# Design review: an antibody Fv against the mRNA interferase of Brevundimonas

Target, the mRNA interferase of Brevundimonas: MVQRGEIWWIKLDPTVGHKIRKTRPCVIVSPDAMNRSGASIIVPLTGGGAHRRFRVPASVQDKPGSAAVDQVRTVDHTRLGRRIGEADPRLLREVLAVLREMFED

Starting antibody, each chain numbered sequentially from its own first residue: VH: QVQLKQSGPGLVQPSQSLSITCTVSGFSLTDYDVHWVRQSPGKGLEWLGLIFLDGDTDYSPAFISRLSISEDNSKSQVFFKMNSLQADDTAIYFCAREESIFSDDGLEYWGQGTSVTVSS VL: DIVMTQSQKFMSTTVGDRVSITCKASQNVKELLAWYQQKPGQSPKLLIYSADVRNTGVPDRFTGSGSGTDFTLTISNMQSEDLADYFCQQSGGDARYTFGGGTKLEIK

Predicted structure:
């Protein structure tokens, strides 16, 4: 069962222009009611960019990085690979706060 | 300790095939993509292709017709095979793994390289 | 394909100097740019990833900067062990990796 705050390997399609698909660690940010329906909203994790707007600093396996909130998307659960672990509660709160900020007028 | 160790022949005749085995330790092939890159004096560093953590592959268009990458996860091995070698395929061939769990962050762990000479 | 250009093939320097190596991408690669050091007979060594993040164990005299298309690797207080070839590499997320042609640092 996929739950909010979990970190999973997820196959993210590169779009237009080539065939490379990359599997990335992603935080599940959708509520569990949605997660039970077979799709989730996710935020990918990346190794840099923590100073950029709409990014939240994160550390995974003692490596500095960030949650790329500006790359939020919905994925079907067929794209989920293996569960990596859980985001610490502060990271999840900050990611959700940035999501709210992005949609304010 | 993350390591990638390469084996394979160093001298190849024209039109023959090149096979290199990359044996990995300190990580699982089910967790990371493994890339192949070669280096030659005339062309520098060239990306050849990769095998994804799920066993799918992708190849540079310049090499797709003659390159095959496969793996045996139970032996922690990645296999590189390139057919129809010509003189300008003379290069050092590397396998490499990405820096971190975050993907697309460069190639931190490299094999020691396999020096391949294609001679007539 | 995204072409990575290192316009200077050779640079002469002395120990203690500050050196800047440039790399230009033919398209916007955001911050997805790595720098490598390579010495003769060795595999490339990753110095900088994500344009400005120093890899583990890399001395802080190595600094990466830039985003988009223009990138710089700066070596402050040059040491003799820093004499090597330096390569940039883009990993643009969806594009095939491509490398710059390299810049060789030499002693004056």
């Amino acid at each position: 069962m996929v739950q909010r705050g979990e970190i999973w390997w997820i196959k993210l399609d590169p779009t237009v222009g080539h065939k490379i698909r990359k599997t990335r660690p992603c935080v599940i940010v959708s509520p569990d009611a949605m997660n039970r329906s077979g799709a989730s909203i996710i935020v990918p994790l990346t190794g840099g960019g923590a100073h950029r707007r709409f990014r939240v600093p994160a550390s995974v396996q003692d490596k500095p990085g960030s949650a790329a909130v500006d790359q939020v998307r919905t994925v079907d659960h067929t794209r989920l690979g293996r569960r990596i672990g859980e985001a610490d509660p502060r990271l999840l709160r900050e990611v959700l706060a940035v999501l709210r900020e992005m949609f304010e007028d | 300790q993350v390591q990638l160790k390469q084996s394979g022949p160093g001298l190849v005749q024209p039109s023959q095939s090149l096979s290199i085995t990359c044996t990995v330790s300190g990580f699982s092939l089910t967790d990371y993509d493994v890339h192949w890159v070669r280096q030659s004096p005339g062309k520098g560093l060239e990306w050849l292709g990769l095998i994804f953590l799920d066993g799918d592959t992708d190849y540079s268009p310049a090499f797709i017709s003659r390159l095959s990458i496969s793996e045996d996860n139970s032996k922690s091995q990645v296999f590189f095979k390139m057919n129809s070698l010509q003189a300008d395929d003379t290069a050092i061939y590397f396998c490499a793994r990405e820096e971190s769990i975050f993907s697309d962050d460069g190639l931190e762990y490299w094999g020691q390289g396999t020096s391949v000479t294609v001679s007539s | 394909d995204i072409v990575m250009t290192q316009s200077q093939k050779f640079m002469s320097t002395t120990v203690g100097d500050r050196v800047s190596i440039t790399c230009k991408a033919s398209q916007n690669v955001k911050e997805l740019l790595a720098w490598y050091q390579q010495k003769p007979g060795q595999s490339p060594k990753l110095l900088i990833y994500s344009a400005d993040v120093r890899n583990t164990g890399v001395p802080d005299r190595f600094t990466g900067s830039g985003s988009g298309t223009d990138f710089t690797l700066t070596i402050s207080n040059m040491q003799s062990e820093d004499l090597a070839d330096y390569f940039c590499q883009q990993s643009g997320g969806d594009a095939r990796y491509t490398f710059g042609g390299g810049t060789k640092l030499e002693i004056k």

Every structure and every binding outcome described here was computed from models, not measured, and should be read as a prediction.

## Heavy-chain Ile101Glu/Asp104Glu

The first mutant carried two heavy-chain substitutions, Ile101Glu and Asp104Glu, and its predicted affinity decreased greatly against the starting design, which stayed the best design so far. Ile101, in CDR-H3, had sat among the target's Trp9, Pro25, Val60 and Ile84, while Asp104 formed a salt bridge with the target's Arg24. Neither new glutamate could be placed reliably by the model. A likely reason is that Ile101Glu brought a charge to a largely hydrophobic patch, though the pair was not separated.

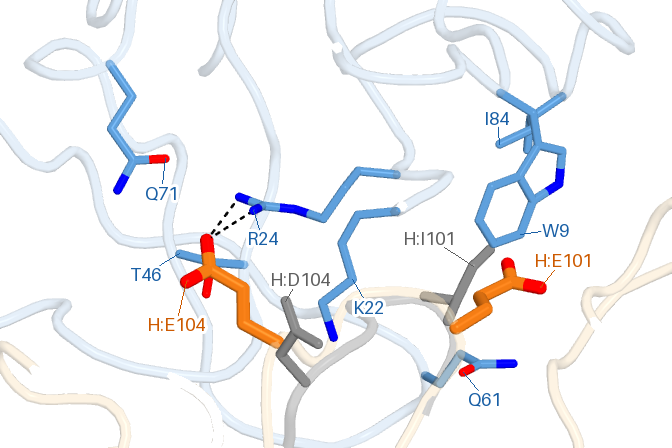
Heavy-chain Ile101Glu/Asp104Glu near the target's Trp9, Arg24 and Ile84, with the old side chains in gray, the new ones in orange and the target's residues in blue. Each close-up shows one of several predicted models, with close polar atoms joined by dashes; the text goes by what most predictions agree on, which may be fewer bonds.

## Heavy-chain Ile101Phe/Ser103Asn

For the mutant with heavy-chain Ile101Phe and Ser103Asn, predicted binding was essentially unchanged, and the best design so far was kept. Phe101 still lay against the target's Trp9, Pro25 and Val60, exchanging Ile84 for Gln61. Asn103 kept the side-chain hydrogen bond to the backbone of the target's Thr23 and added one from its own backbone to Lys22. Heavy-chain Asp58 and Glu99 lost their packing against Ile20 and Lys63. One hydrophobic side chain had replaced another at 101, which may be why little changed.

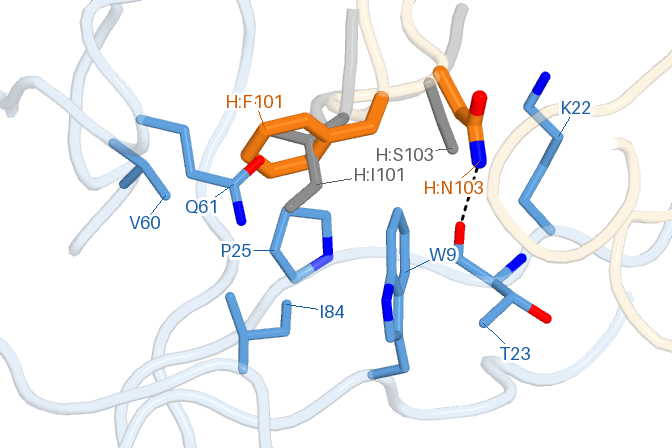
Heavy-chain Ile101Phe/Ser103Asn beside the target's Trp9, Thr23, Pro25 and Val60.

## Heavy-chain Asp31Met/Ser103Glu

The mutant joining heavy-chain Asp31Met to Ser103Glu was much less likely to bind, by the model, and was not carried forward. In the best design so far, Asp31 of CDR-H1 made a salt bridge with the target's Arg82, and Ser103 a hydrogen bond to the backbone of Thr23. The model found no dependable position for either replacement. Uncharged methionine cannot restore the salt bridge, which probably contributed, but the share owed to Ser103Glu is unknown.

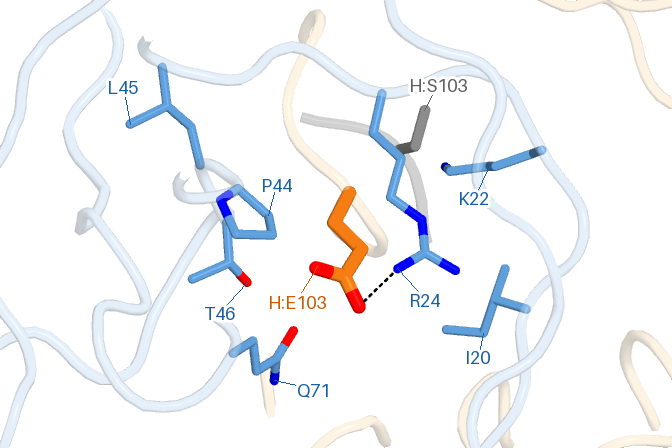
Heavy-chain Ser103Glu with the target's Lys22, Arg24, Leu45 and Thr46.

## Light-chain Asp94Leu/Arg96Gly

With light-chain Asp94Leu and Arg96Gly, both in CDR-L3, predicted affinity stayed about the same; the best design so far did not change. Asp94 had rested against the target's His18, whereas Leu94 contacted Pro14 and Lys19. Arg96 had covered Ile20, and Gly96 left only slight contact with Lys19 and Ile20. The heavy-chain Ser103 hydrogen bond to Thr23 also disappeared. The new leucine contacts may have offset what glycine gave up.

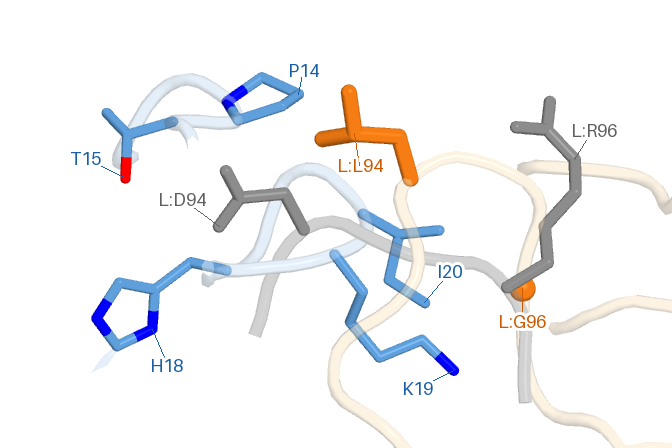
Light-chain Asp94Leu/Arg96Gly near the target's Pro14, His18, Lys19 and Ile20, with the old binder laid onto the new placement.

## Heavy-chain Asp58Val/Asp104Glu

The mutant with heavy-chain Asp58Val and Asp104Glu showed no real change in predicted binding, so the best design so far stood. Val58, like Asp58 before it, packed against the target's Ile20. Glu104 preserved the salt bridge with Arg24, as expected from its matching negative charge. Heavy-chain Glu99 lost its salt bridge with Lys63, without a visible penalty. Since Asp104Glu was tolerated here, Ile101Glu becomes the likelier source of trouble in the earlier mutant that shared it.

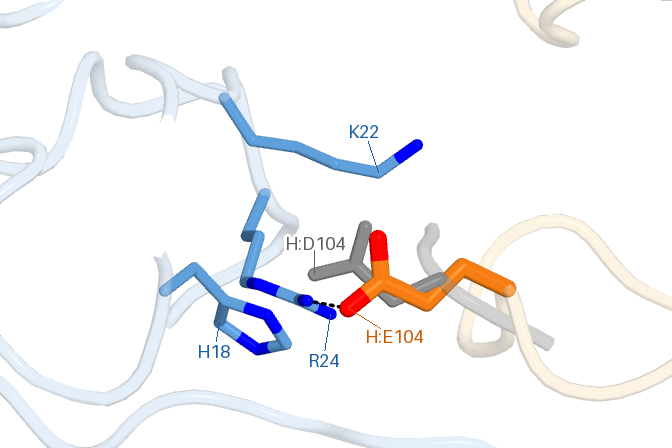
Heavy-chain Asp104Glu beside the target's His18, Lys22 and Arg24.

## Heavy-chain Glu99Pro/Phe102Met

Heavy-chain Glu99Pro and Phe102Met were made together, and predicted binding improved; this mutant became the best design so far. Glu99 had held the target's Lys63 through packing and a salt bridge, while Pro99 made only slight contact there. Met102 stayed against Leu45, Thr46, Val60 and Gly65, as Phe102 had, and gained a backbone-to-backbone hydrogen bond with Gly47. Heavy-chain Thr30 gained a hydrogen bond to Arg82, but contacts from heavy-chain Asp58 and Ser103 were lost, as was the light-chain Glu31 salt bridge with Arg55. Methionine is hydrophobic too, which fits the retained packing, yet the contacts do not clearly explain the gain or divide it between the two.

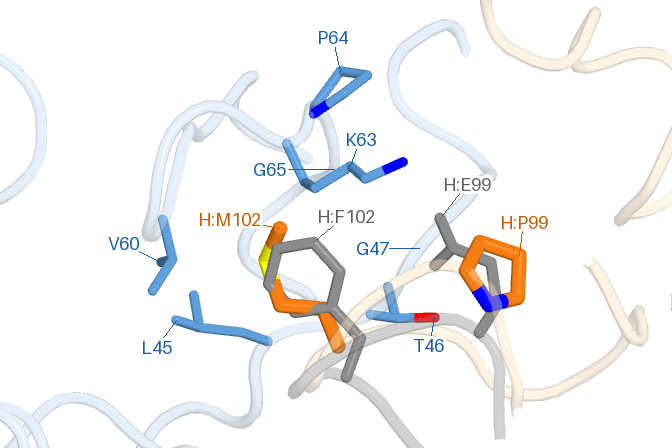
Heavy-chain Glu99Pro/Phe102Met near the target's Leu45, Gly47, Val60 and Lys63.

## Heavy-chain Ser100Ala/light-chain Tyr97Asn

This mutant paired heavy-chain Ser100Ala with light-chain Tyr97Asn, and its predicted affinity was about level with the best design so far, which was retained. Ala100 lay against the target's Lys63 just as Ser100 had, suggesting that the serine hydroxyl mattered little. Light-chain Tyr97 had only grazed Lys19, and Asn97 made no lasting contact. Heavy-chain Asp104 gained a hydrogen bond to the backbone of Gly47, while Met102 lost its packing against Gly65.

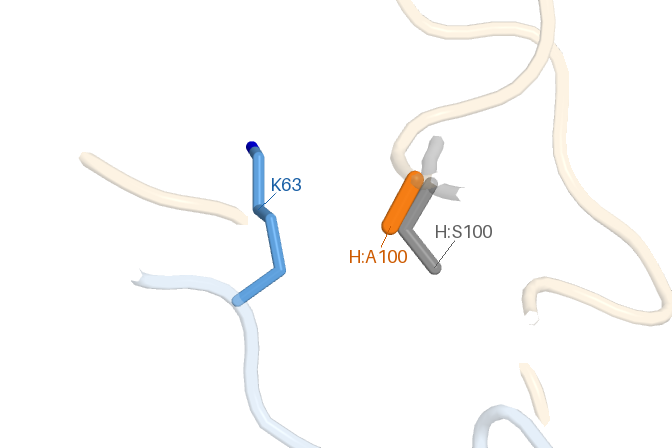
Heavy-chain Ser100Ala next to the target's Lys63.

## Heavy-chain Ile101Val/Asp104Asn

Heavy-chain Ile101Val and Asp104Asn together gave reduced predicted binding, and the best design so far was unaffected. Ile101 had touched the target's Trp9, Pro25 and Val60; Val101 kept only Trp9. Asn104 retained the hydrogen bond to Thr46 but merely packed against Arg24, where Asp104 had formed a salt bridge. Hydrogen bonds from heavy-chain Thr30 to Arg82 and from Asp58 to His18 were lost as well. The smaller side chain at 101 and the missing charge at 104 are both plausible causes, and this mutant cannot separate them.

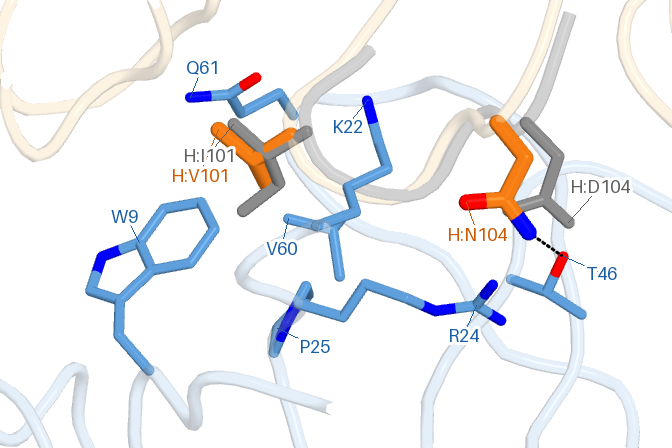
Heavy-chain Ile101Val/Asp104Asn with the target's Trp9, Arg24, Pro25, Thr46 and Val60.

## Heavy-chain Phe52Ala/Ser100Thr

The mutant with heavy-chain Phe52Ala and Ser100Thr was more likely to bind, by the model, and replaced its parent as the best design so far. Phe52, in CDR-H2, had packed against the target's Ile20, while Ala52 made only slight contact. Thr100 held the same place against Lys63 as Ser100. Elsewhere, heavy-chain Asp58 now packed against Ile20 and light-chain Arg96 against Lys19. These new contacts may have compensated for the lost ring, but neither substitution can be credited alone.

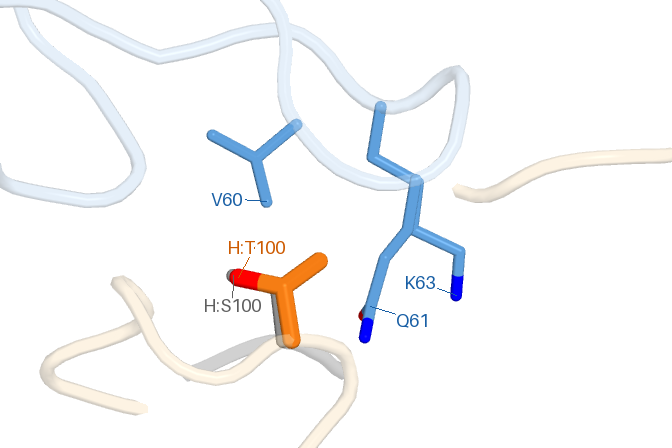
Heavy-chain Ser100Thr beside the target's Val60, Gln61 and Lys63.

## Heavy-chain Asp31Lys/Ala52Val

Heavy-chain Asp31Lys combined with Ala52Val brought a large decrease in predicted affinity, so the best design so far was left alone. Asp31 had packed against the target's Trp9 and formed a salt bridge with Arg82; Lys31 kept only a trace of the Trp9 contact. Val52 did restore packing against Ile20. The backbone of heavy-chain Ile101 gained a hydrogen bond to Gln61, while light-chain Arg96 lost Lys19. A positive lysine in place of an acid that paired with Arg82 is the most plausible problem.

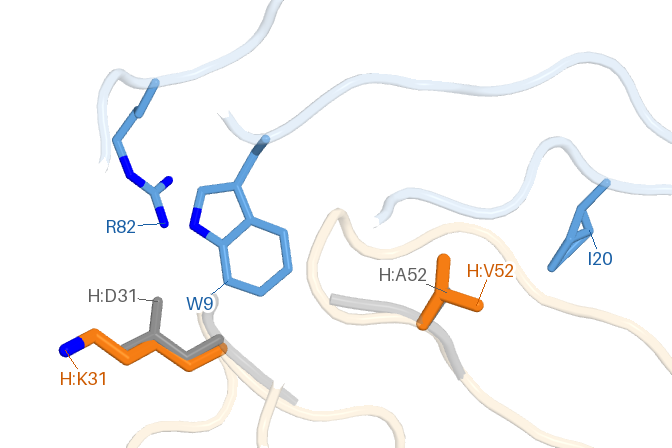
Heavy-chain Asp31Lys/Ala52Val near the target's Trp9, Ile20 and Arg82.

## Heavy-chain Asp33Leu/Asp104Gln

With heavy-chain Asp33Leu and Asp104Gln, the mutant was far less likely to bind, by the model, and was dropped. Asp33 had made only slight contact with the target's Lys22, and Leu33 made none that lasted. Gln104 formed a side-chain hydrogen bond to the backbone of Thr23, but gave up the Arg24 salt bridge and the Thr46 hydrogen bond of Asp104. Heavy-chain Ile101 also lost Pro25, and light-chain Arg96 lost Lys19. Removing two negative charges near a positively charged surface probably hurt.

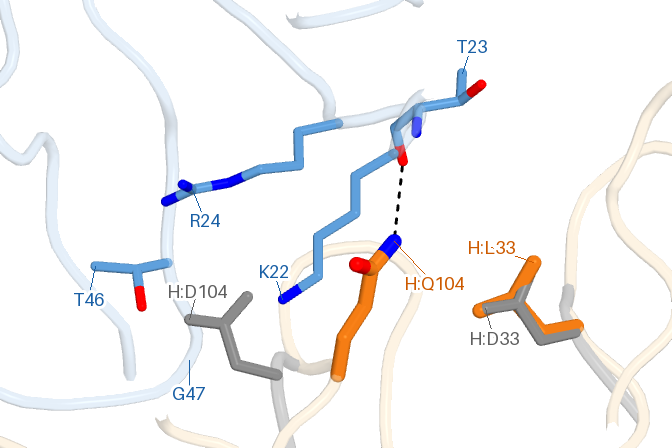
Heavy-chain Asp33Leu/Asp104Gln with the target's Lys22, Thr23, Arg24 and Thr46.

## Heavy-chain Pro99Glu/Asp104Asn

Heavy-chain Pro99Glu, a return to the starting residue, was joined to Asp104Asn; predicted binding was reduced, and the best design so far kept Pro99 and Asp104. Glu99 recovered both packing and a salt bridge with the target's Lys63. Asn104, however, lost Arg24 and Thr46 and made only slight contact with Gly47. The whole binder shifted: heavy-chain Thr100 moved from Lys63 to Trp9, Ile101 exchanged Pro25 and Val60 for Lys63, and Asp105 formed a salt bridge with Lys22. The regained salt bridge evidently did not make up for the other changes, among which the lost charge at 104 is a likely factor.

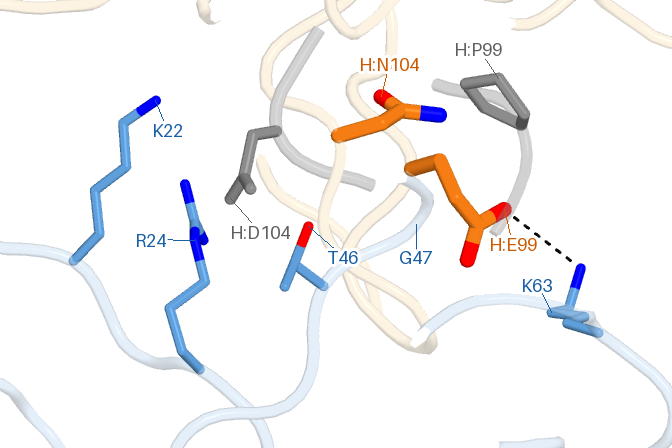
Heavy-chain Pro99Glu/Asp104Asn near the target's Arg24, Thr46, Gly47 and Lys63.

## Heavy-chain Asp31Gly/light-chain Val53Thr

Heavy-chain Asp31Gly and light-chain Val53Thr together lowered predicted affinity, and the best design so far remained in place. Gly31 lost the salt bridge with the target's Arg82 and nearly all contact with Trp9. Thr53, in CDR-L2, touched Gly47, Gly48, Gly49 and Pro64 only lightly, whereas Val53 had packed against Pro64. Light-chain Asp52 gained a salt bridge with Arg52. Glycine has no side chain to offer Arg82, a probable part of the loss.

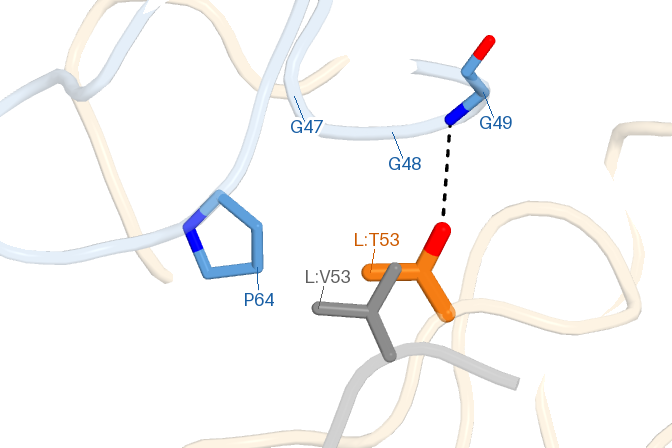
Light-chain Val53Thr beside the target's Gly47, Gly48, Gly49 and Pro64.

## Heavy-chain Thr100Asn/light-chain Asp52Gln

Predicted binding was reduced for the mutant with heavy-chain Thr100Asn and light-chain Asp52Gln, which was not adopted. At the substituted positions little seemed wrong: Asn100 still packed against the target's Lys63, and Gln52 gained a hydrogen bond to His51, which Asp52 had scarcely met. The losses lay elsewhere, in packing by heavy-chain Ile101 against Pro25, light-chain Glu31 against Arg52 and light-chain Arg96 against Lys19. Why these contacts slipped is not clear from the model.

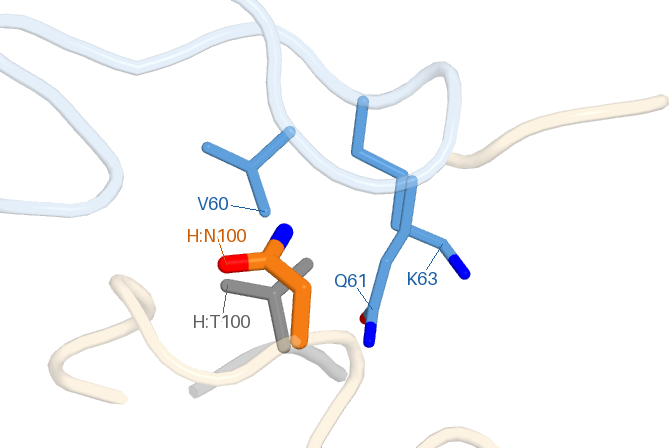
Heavy-chain Thr100Asn with the target's Val60, Gln61 and Lys63.

## Heavy-chain Tyr32Thr/light-chain Tyr97Gln

The mutant with heavy-chain Tyr32Thr and light-chain Tyr97Gln was less likely to bind, by the model, leaving the best design so far as it was. Tyr32, in CDR-H1, had formed a hydrogen bond to the target's Gln61, and Thr32 made no steady contact. Light-chain position 97 had no lasting contact before or after, so suspicion falls on the smaller threonine at 32. Light-chain Glu31 also lost its packing against Arg52.

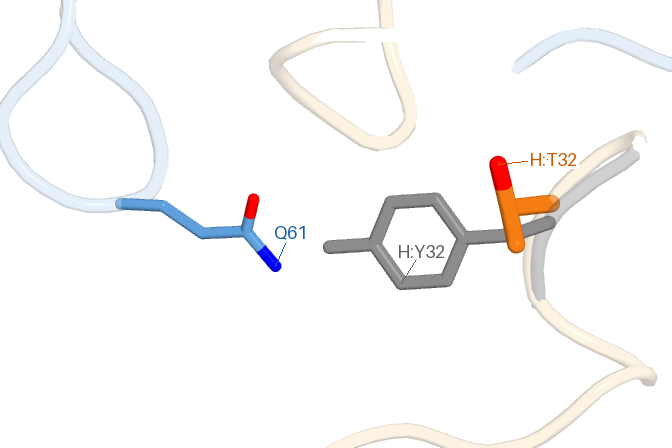
Heavy-chain Tyr32Thr near the target's Gln61.

## Heavy-chain Tyr32Trp/Leu53Gly

Heavy-chain Tyr32Trp and Leu53Gly produced a large drop in predicted affinity, and the mutant was set aside. Trp32 failed to keep the hydrogen bond to the target's Gln61. Leu53, in CDR-H2, had packed against Trp9 and Thr23, and Gly53 touched neither. Light-chain Arg96 lost Lys19 too. Losing leucine's hydrophobic side chain beside Trp9 probably mattered, though the effect of Tyr32Trp cannot be subtracted.

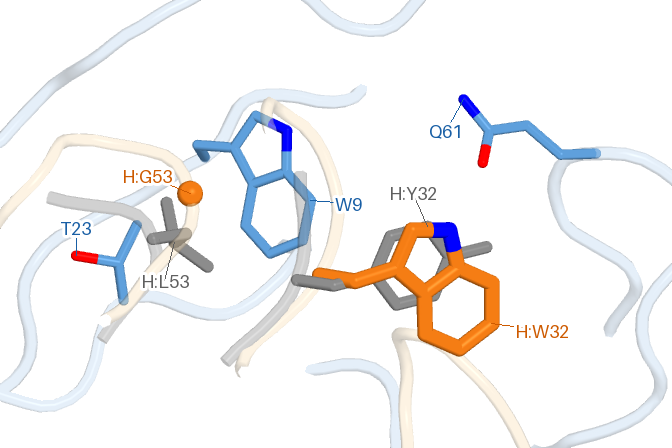
Heavy-chain Tyr32Trp/Leu53Gly with the target's Trp9, Thr23 and Gln61.

## The overall best design

The best design overall was the Phe52Ala/Ser100Thr mutant, which also carried Glu99Pro and Phe102Met, all in the heavy chain. Its predicted binding was far better than the starting design's, although its modelled interface deserves only moderate confidence.

Final antibody: VH: QVQLKQSGPGLVQPSQSLSITCTVSGFSLTDYDVHWVRQSPGKGLEWLGLIALDGDTDYSPAFISRLSISEDNSKSQVFFKMNSLQADDTAIYFCAREPTIMSDDGLEYWGQGTSVTVSS VL: DIVMTQSQKFMSTTVGDRVSITCKASQNVKELLAWYQQKPGQSPKLLIYSADVRNTGVPDRFTGSGSGTDFTLTISNMQSEDLADYFCQQSGGDARYTFGGGTKLEIK

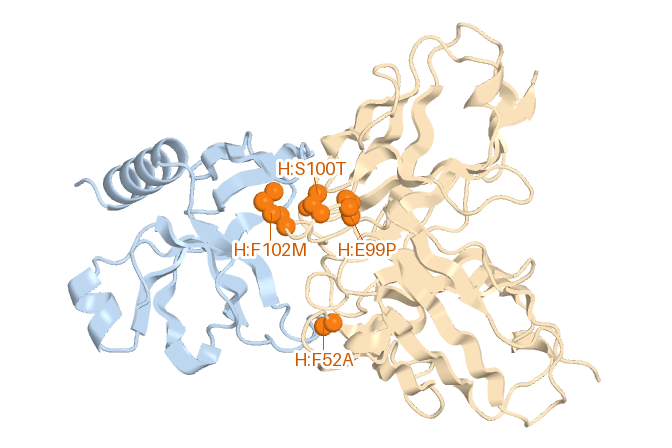
The whole final complex, with the target in pale blue, the binder in pale orange and the side chains that differ from the start as orange spheres.

## What this target wants from a binder

The predictions favor acids facing the target's basic residues. Heavy-chain Asp31, opposite Arg82, was replaced by methionine, lysine and glycine, and every such mutant fared worse. Heavy-chain position 104, opposite Arg24, accepted glutamate in one neutral pair, while asparagine and glutamine appeared only in losing ones. All these substitutions came with partners, so their individual costs remain uncertain. Heavy-chain Asp54, Asp56, Glu98 and Glu108 also formed salt bridges in the final model; they were never varied, so keeping them is sensible but untested.

The predictions also favor hydrophobic side chains in the middle of the site. Heavy-chain 101 did well with isoleucine or phenylalanine; valine and glutamate occurred only in weaker pairs. Leucine suited heavy-chain 53, beside Trp9, and methionine worked at 102. Tyrosine at heavy-chain 32 looked preferable to threonine or tryptophan.

Other positions asked for less. Heavy-chain 100 took serine, alanine or threonine, though asparagine came with a loss. Alanine at 52 and proline at 99 both belonged to improved pairs, so neither a large ring near Ile20 nor a salt bridge to Lys63 from position 99 seemed essential. Light-chain 94 and 96 tolerated change in the starting design.

What to avoid, on these predictions, is placing a charge at heavy-chain 101, removing the acids at 31 or 104, or trimming leucine 53 to glycine.